Biochemist: The target is an ASCH domain-containing protein from Gammaproteobacteria.

Its sequence: MNDAIISIKPKHVENILSGSKTVELRTRSINLPAGSRLWVYTTLPVGKVRLSMEIEFIEILPPKEIWKKHGKKICISKKEFDEYTKDRDVVSAIGLRNICPLDEDICLETMREYEENFQPPQFISRLYPERALYAAFYA

The starting antibody Fv: VH: EVQLVESGGGLVQPGGSLRLSCAASGFTSDVYVINWVRQAPGKGLEWVGFIFTTPTSDTTEYSTSVKGRFTISRDNSKNTLYLQMNSLRAEDTAVYYCARERRGFRLDFWGQGTLVTVSS VL: DIQMTQSPSSLSASVGDRVTITCRASSSVNTVHWYQQKPGKAPKLLIYDTSKLQSGVPSRFSGSGSGTDYTLTISSLQPEDFATYYCQQFKKRRTTFGQGTKLEIK

Folding the sequences together gives this model.
């Protein structure tokens, strides 16, 4: 059981839901295997977990190689890509599959009723079965 | 199809003990939350506690009125939940329901209840 | 613990009437749920997250509110709506119910 919460901006979440975006780009490597489930917190002003998705693959390559291989699937402009990857020797491409919109969105206030001090992760945080939020997402 | 059936209610003297069962079926996941809620005759609903079950752990929470006297548990098959009631008092007289919790404390499925009468 | 106080404790109304039941929390809560209970039966979830109808619930039921004040409305009362209604809040993995409102059809 490898679950995590990931924070993604509203624009990118809409691209994931439409199927245009199938690769998430990050400058840090993710310490989760393929097959792991990501619960997507859509950042403010939405402020909700709206979907989950599965990691298809993780590739850590120089920015040029990532753009060549996955650029169209990341759904950002070349300018945005270059600025995001500036001064990085490698970046992480996270392949996304099995996009599952939730039947009911889970707002930040509800999440804090399970874990009072919950803060959306800046990147990603592990969702272990022992966390109260695990019940909220699966129940 | 989800089903919840409570059993084990009856007459017990003050200071006595009784164990209620909640037979659960139709769950599609090994992760679930079951609540116990009670209702004294002619009175409103009162939350008793819950058990949060995963393949690797159980977590419980109790109302202040029963904490230290009641224990919620499950069998290894995860098909039956128990409410162990100790040091029973007259005010524990109620119909006891088990109910499935969906996210946000939504109790969307309830059993039919089992009556516990604490009387000398 | 947050206390939930319902008003009125009971009321009588005629078929076709608009009925409003209120629930007041002792301190601010994010949302409430509403339950219907008929005599001799278990409670049934009616409204969740303040205003969303549970599957199978007629559209004459609606909910609203925020902060400390929440309402359940039945827009055109039907004979089968005779029941006791409960609101519920949750906070910090604990929950409390209102004391109930008994609705009698007259």
């Amino acid at each position: 059981m490898n679950d995590a919460i990931i924070s993604i901006k509203p624009k990118h979440v809409e691209n994931i839901l439409s199927g245009s975006k199938t690769v998430e780009l990050r400058t840090r490597s993710i310490n989760l295997p393929a097959g792991s489930r990501l619960w997507v917190y859509t950042t403010l002003p939405v402020g909700k977990v709206r979907l989950s998705m599965e990691i298809e693959f993780i590739e850590i390559l120089p920015p040029k190689e990532i753009w060549k291989k996955h650029g169209k699937k990341i759904c950002i402009s070349k300018k945005e890509f270059d600025e995001y990857t500036k001064d990085r020797d490698v970046v992480s491409a996270i392949g996304l599959r099995n996009i599952c919109p939730l039947d009911e969105d889970i707002c930040l206030e509800t999440m804090r009723e399970y874990e009072e001090n919950f803060q959306p992760p800046q990147f990603i945080s592990r969702l272990y079965p022992e966390r109260a939020l695990y019940a909220a997402f699966y129940a | 199809e989800v089903q919840l059936v409570e059993s084990g209610g009856g007459l017990v003297q003050p200071g006595g003990s009784l164990r209620l069962s909640c037979a659960a079926s139709g769950f599609t996941s090994d992760v679930y939350v079951i609540n116990w809620v009670r209702q004294a005759p002619g009175k409103g609903l009162e939350w008793v506690g819950f058990i949060f079950t995963t393949p690797t752990s159980d977590t419980t929470e109790y109302s202040t009125s029963v904490k230290g006297r009641f224990t919620i548990s499950r069998d290894n098959s995860k098909n039956t939940l128990y409410l162990q009631m100790n040091s029973l008092r007259a005010e524990d007289t109620a119909v006891y329901y088990c109910a499935r919790e969906r996210r946000g404390f939504r109790l969307d499925f309830w059993g039919q209840g089992t009556l516990v009468t604490v009387s000398s | 613990d947050i206390q939930m106080t319902q008003s009125p404790s009971s009321l009588s109304a005629s078929v076709g009437d608009r009925v409003t039941i209120t629930c007041r929390a002792s301190s601010s809560v994010n949302t409430v749920h509403w339950y219907q209970q008929k005599p001799g039966k278990a409670p049934k979830l009616l409204i969740y997250d303040t205003s969303k109808l549970q599957s199978g619930v007629p559209s004459r039921f609606s909910g609203s509110g925020s902060g400390t004040d929440y309402t359940l409305t039945i827009s055109s009362l039907q004979p089968e709506d005779f029941a006791t209604y409960y609101c519920q809040q949750f906070k910090k993995r604990r929950t409390t119910f209102g004391q109930g409102t008994k609705l009698e059809i007259k």

Structural biologist: All structures and binding outcomes here are predictions from modelled complexes, not measurements.

Biochemist: I number each chain sequentially, with H: for heavy, L: for light and no prefix for the target. How does the first candidate fare, with serine in place of L:Lys92 and leucine in place of L:Arg93?

Structural biologist: Predicted affinity is much lower, so the starting Fv remains the working design. L:Lys92 forms a salt bridge with Glu116, L:Arg93 rests against Tyr114 and Ala132, and both backbones hydrogen-bond to Glu113. The candidate has no reliable binding pose. Removing two positive charges beside these glutamates may be the cause.

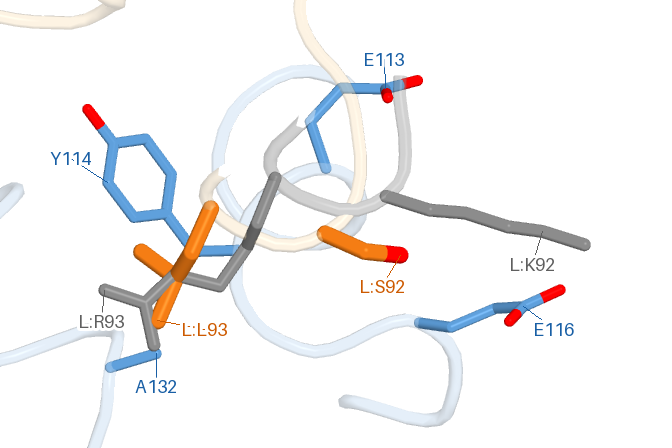
Serine in place of L:Lys92 and leucine in place of L:Arg93, old side chains gray and new orange, with the target's Glu113, Tyr114, Glu116 and Ala132 in blue. In every panel, a dashed line is a polar contact in that particular model; the description keeps to bonds found in a majority of the models.

Biochemist: What about glutamine in place of H:Phe52 and methionine in place of H:Glu101?

Structural biologist: That pair gives far lower predicted affinity and is dropped. H:Phe52 lies against Tyr134 and Ala135, while H:Glu101 only grazes Tyr114 and Ala139. Polar glutamine may suit the ring's hydrophobic patch poorly, but the new complex is uncertain and either substitution could be responsible.

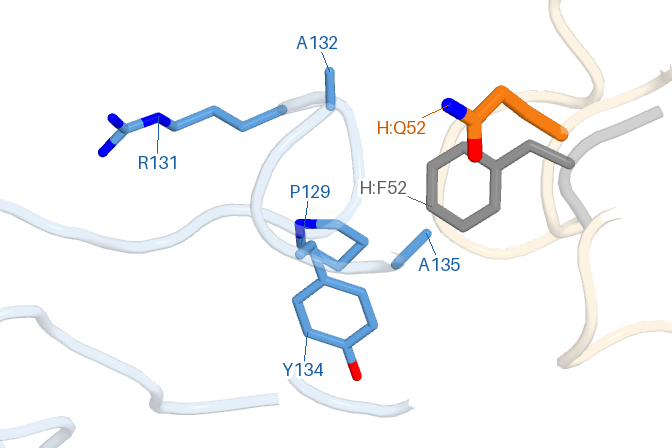
Glutamine in place of H:Phe52, with target residues including Tyr134 and Ala135.

Biochemist: And glutamine in place of L:Tyr48, with arginine in place of L:Lys91?

Structural biologist: Predicted affinity is higher, and this becomes the working design. In the framework, L:Gln48 keeps the tyrosine's hydrogen bond to Glu104 without its packing. L:Arg91 still touches Glu113 and adds a salt bridge to it, while L:Phe90 gains contact with Thr110. The charge pairing might help, though the two substitutions share the result.

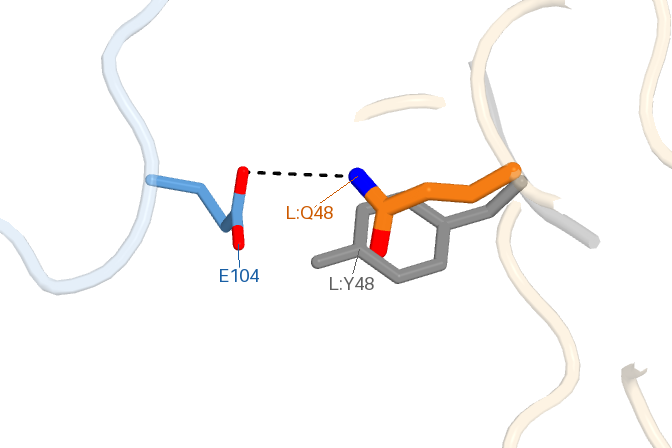
Glutamine in place of L:Tyr48, beside the target's Glu104.

Biochemist: What happens with lysine in place of H:Arg103 and aspartate in place of L:Arg93?

Structural biologist: Predicted affinity falls sharply, so neither stays. H:Arg103 pairs with Asp103, contacts Leu102, Ile106 and Ala136, and hydrogen-bonds to the backbones of Ala136, Phe137 and Ala139. Lysine probably cannot sustain that network, and aspartate would put negative charge near Glu113. Without a dependable pose, both explanations are tentative.

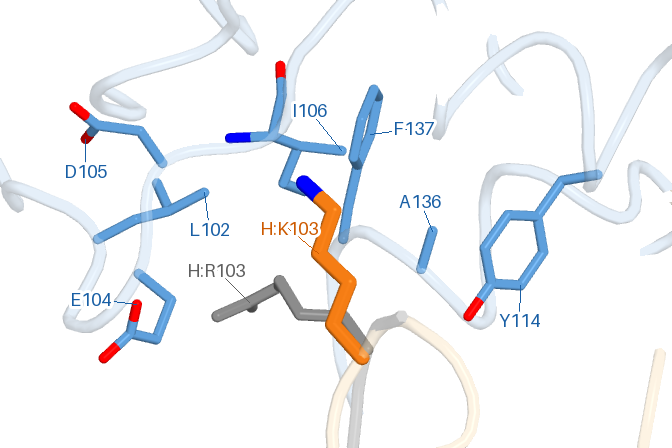
Lysine in place of H:Arg103, overlaid on the earlier pose, with target residues including Ile106, Ala136 and Phe137.

Biochemist: How about alanine in place of H:Gly104 and methionine in place of L:Phe90?

Structural biologist: This candidate has higher predicted affinity, and both substitutions carry forward. H:Ala104 preserves the backbone hydrogen bond to Tyr114 and adds packing against Glu113. L:Met90 retains contact with Glu113 but not Thr110. Elsewhere, H:Arg103 and H:Arg106 gain salt bridges to Glu104, and H:Arg103 settles against Ala139 while losing its bond to Phe137. L:Arg91 lets go of Glu113. The new packing and charge pairs plausibly outweigh the losses.

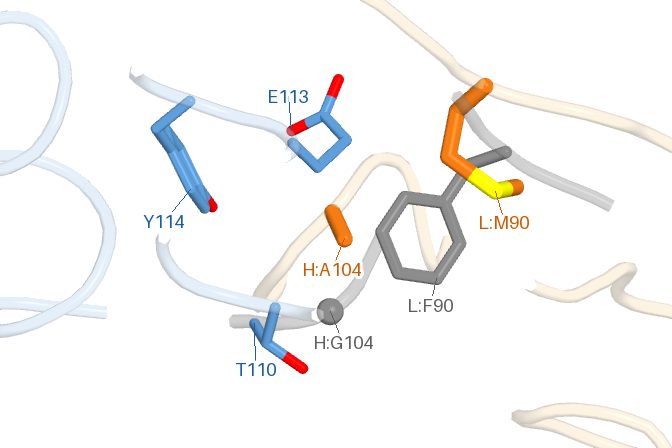
Alanine in place of H:Gly104 and methionine in place of L:Phe90, with the target's Thr110, Glu113 and Tyr114.

Biochemist: What comes of methionine in place of H:Thr54 and isoleucine in place of H:Arg102?

Structural biologist: Much lower predicted affinity, so the working design stands. H:Met54 meets Pro129, where threonine meets Tyr134. H:Ile102 gives up the arginine's salt bridge to Asp103 and only brushes Tyr114 and Ala139. H:Arg103 also loses Asp103 and Ala139, and L:Lys92 its packing against Glu116. Leaving Asp103 without either arginine may be costly.

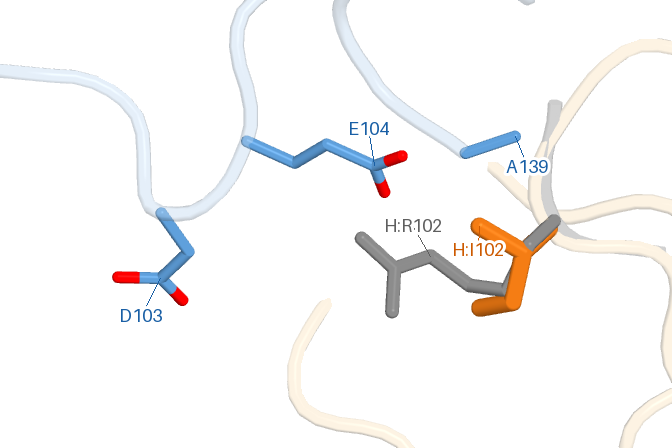
Isoleucine in place of H:Arg102, with the target's Asp103, Glu104 and Ala139.

Biochemist: And histidine in place of H:Phe52, by itself?

Structural biologist: Predicted affinity is far lower, and phenylalanine stays. Histidine keeps Ala135 but trades Tyr134 for Ala139, and the binder shifts. H:Thr53 and H:Pro55 pick up contacts around Tyr138 and Ala139, while H:Val31 loses Tyr134 and Tyr138, and H:Thr54 loses Tyr134. The larger, more hydrophobic phenyl ring appears to hold this region against Tyr134.

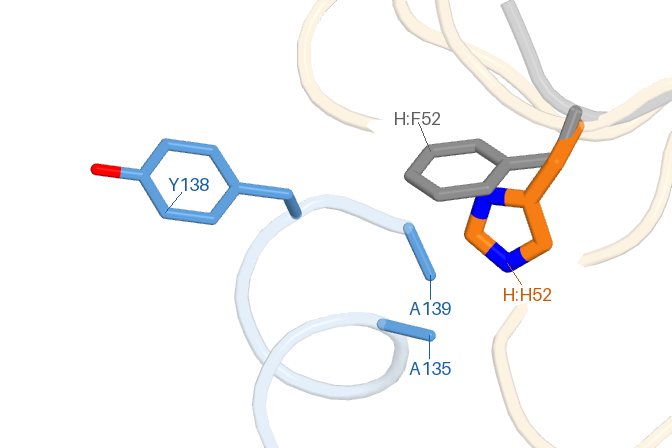
Histidine in place of H:Phe52, with the old binder overlaid on the new pose beside the target's Ala135, Tyr138 and Ala139.

Biochemist: What does asparagine in place of H:Phe105 do?

Structural biologist: It lowers predicted affinity greatly and is set aside. The phenyl ring leans on Glu113, whereas asparagine merely skims Tyr114. H:Ala104 also loses Glu113, and H:Arg103 its bridge to Glu104. L:Arg91 and L:Lys92 gain contacts with Glu113, but these apparently cannot replace a broad nonpolar surface.

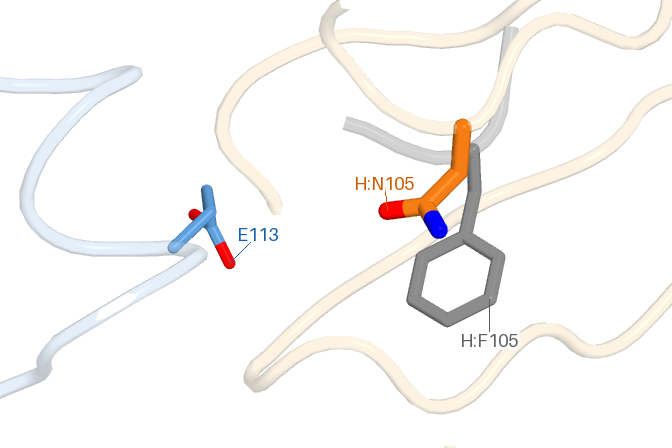
Asparagine in place of H:Phe105, with the target's Glu113.

Biochemist: Suppose there is tyrosine in place of H:Phe105, along with lysine in place of H:Arg103?

Structural biologist: Predicted affinity is again much lower, and neither is kept. In the working design, H:Arg103 bridges Asp103 and Glu104 and bonds to the backbone of Ala136, while H:Phe105 contacts Glu113. Both candidates containing this lysine lack a credible pose, which casts suspicion on it, but tyrosine's own effect is unknown.

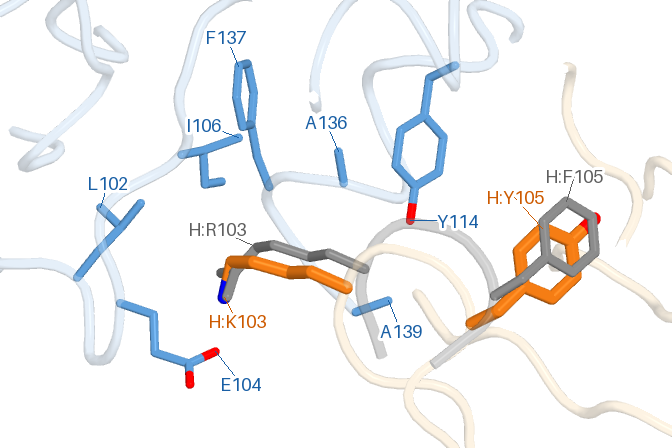
Lysine in place of H:Arg103 and tyrosine in place of H:Phe105, with target residues including Glu104, Ile106, Tyr114 and Ala136.

Biochemist: What about tyrosine in place of H:Ser29 and serine in place of L:Asn30?

Structural biologist: With far lower predicted affinity, that candidate is discarded. H:Ser29 hardly reaches Tyr138, and L:Asn30 hardly reaches Glu109, yet replacing them leaves no trustworthy pose. These slight contacts do not explain the result.

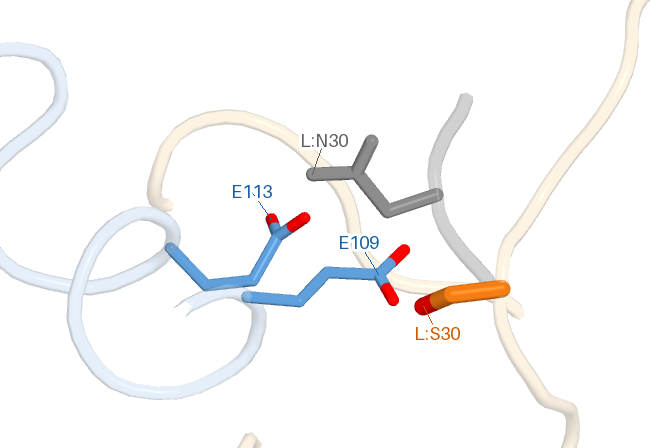
Serine in place of L:Asn30, with the target's Glu109 and Glu113.

Biochemist: And serine in place of H:Thr56, with methionine in place of H:Glu101?

Structural biologist: Predicted affinity drops steeply, leaving the working design unchanged. The original residues only graze Pro129 and Tyr114, respectively, and the candidate cannot be placed reliably. Both candidates with H:Met101 fare badly, so the glutamate might support its loop, but the target contacts offer no explanation.

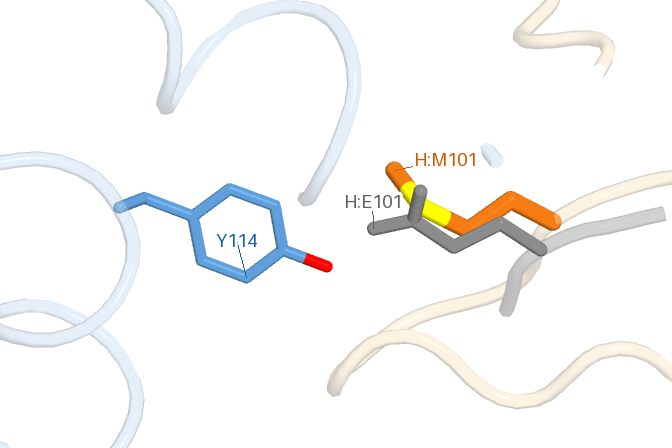
Methionine in place of H:Glu101, with the target's Tyr114.

Biochemist: How does glutamine in place of H:Phe105 compare with the working design?

Structural biologist: Its predicted affinity is lower, though less severely than with asparagine, so phenylalanine remains. Glutamine loses the packing against Glu113 and scarcely meets Tyr114. H:Arg103, H:Ala104 and L:Lys92 lose packing too, although L:Arg91 and L:Lys92 gain polar contacts with Glu113. Neither amide seems able to fill the ring's role.

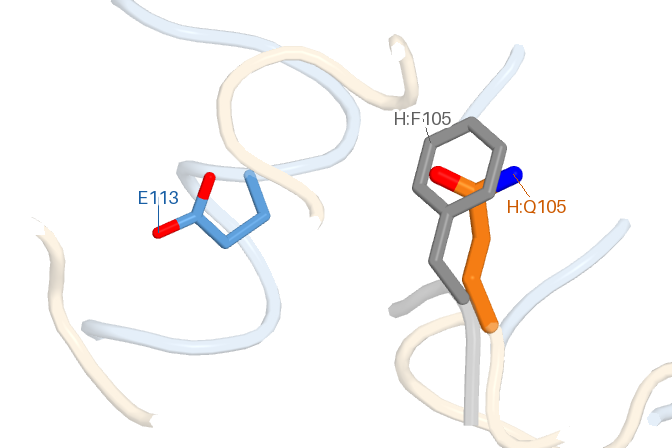
Glutamine in place of H:Phe105, with the target's Glu113.

Biochemist: What follows from serine in place of H:Thr54 and leucine in place of L:Arg93?

Structural biologist: A far lower predicted affinity, so both are left behind. H:Thr54 touches Tyr134. L:Arg93 now holds Glu113 through backbone hydrogen bonds, packing and a salt bridge, and also contacts Tyr114 and Ala132. No convincing pose emerges, as with every candidate replacing this arginine. Its charge and reach probably matter, although it never changes alone.

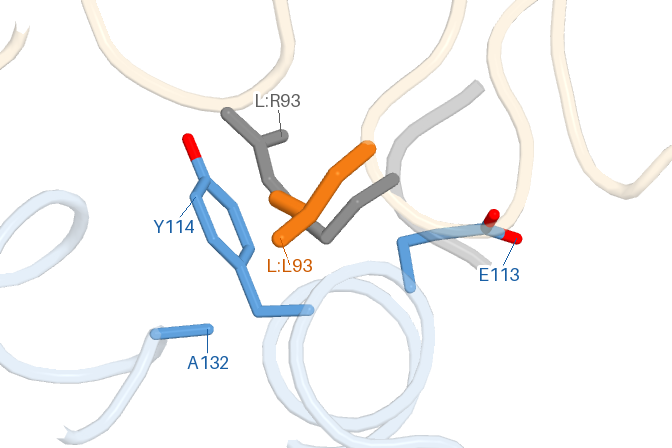
Leucine in place of L:Arg93, with the target's Glu113, Tyr114 and Ala132.

Biochemist: What about glutamate in place of H:Ser29 and isoleucine in place of H:Val31?

Structural biologist: Predicted affinity is lower, and the pair is not adopted. Like the residues they replace, H:Glu29 only brushes Tyr138 and H:Ile31 sits against Tyr134 and Tyr138. Packing is lost elsewhere: H:Arg103 with Ala139, H:Ala104 with Glu113, and L:Lys92 with Glu116. The added bulk or charge may subtly alter the fit.

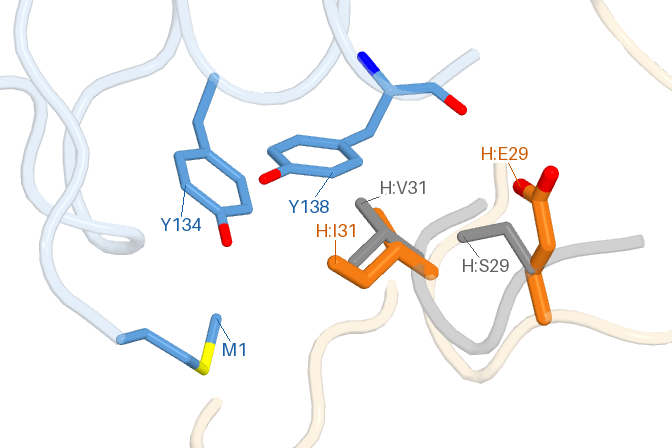
Glutamate in place of H:Ser29 and isoleucine in place of H:Val31, with the target's Met1, Tyr134 and Tyr138.

Biochemist: And lysine in place of L:Arg91, restoring the starting residue?

Structural biologist: That raises predicted affinity, and the lysine is kept. In the working design the arginine forms a salt bridge with Glu116, whereas lysine makes only glancing contact with Glu113, so the contacts do not explain the gain. It does caution against crediting arginine for the earlier paired improvement.

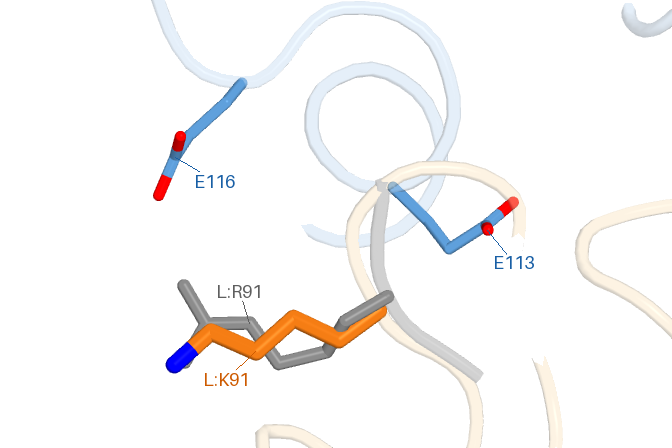
Lysine in place of L:Arg91, with the target's Glu113 and Glu116.

Biochemist: Which design is best overall?

Structural biologist: This last one, whose predicted affinity is much higher than the starting Fv's and whose interface is modelled with confidence. It carries alanine in place of H:Gly104, glutamine in place of L:Tyr48 and methionine in place of L:Phe90.

Its sequence: VH: EVQLVESGGGLVQPGGSLRLSCAASGFTSDVYVINWVRQAPGKGLEWVGFIFTTPTSDTTEYSTSVKGRFTISRDNSKNTLYLQMNSLRAEDTAVYYCARERRAFRLDFWGQGTLVTVSS VL: DIQMTQSPSSLSASVGDRVTITCRASSSVNTVHWYQQKPGKAPKLLIQDTSKLQSGVPSRFSGSGSGTDYTLTISSLQPEDFATYYCQQMKKRRTTFGQGTKLEIK

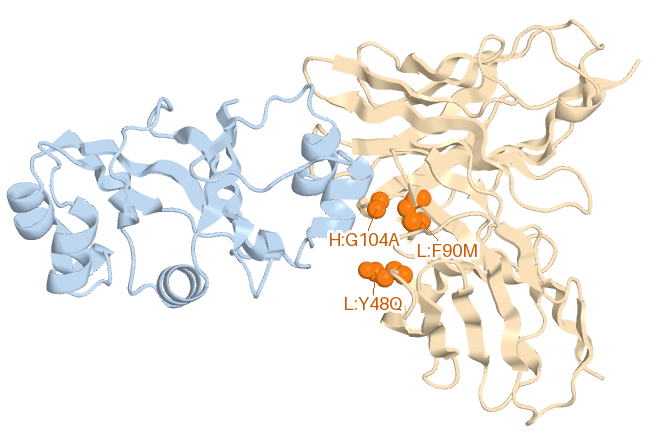
The whole final complex, target pale blue and binder pale orange, with side chains that differ from the start as orange spheres.

Biochemist: So what does this target want from a binder?

Structural biologist: The predictions favor long, positive side chains facing its acidic residues: H:Arg102 at Asp103; H:Arg103, H:Arg106 and L:Lys52 at Glu104; L:Arg93 at Glu113; and L:Lys92 at Glu116. They also favor nonpolar packing, most clearly H:Phe52 against Tyr134 and Ala135, and H:Phe105 against Glu113, with H:Val31 and H:Thr54 also covering Tyr134. Small H:Ala104 and flexible L:Met90 beside Glu113, and hydrogen-bonding L:Gln48 at Glu104, belong to the favored combination, though none is assessed alone.

They argue against smaller polar replacements for either phenylalanine and, on the evidence of paired substitutions, against giving up H:Arg102, H:Arg103 or L:Arg93. A salt bridge alone is no guarantee, since lightly engaged L:Lys91 gives higher predicted affinity than an arginine that forms one.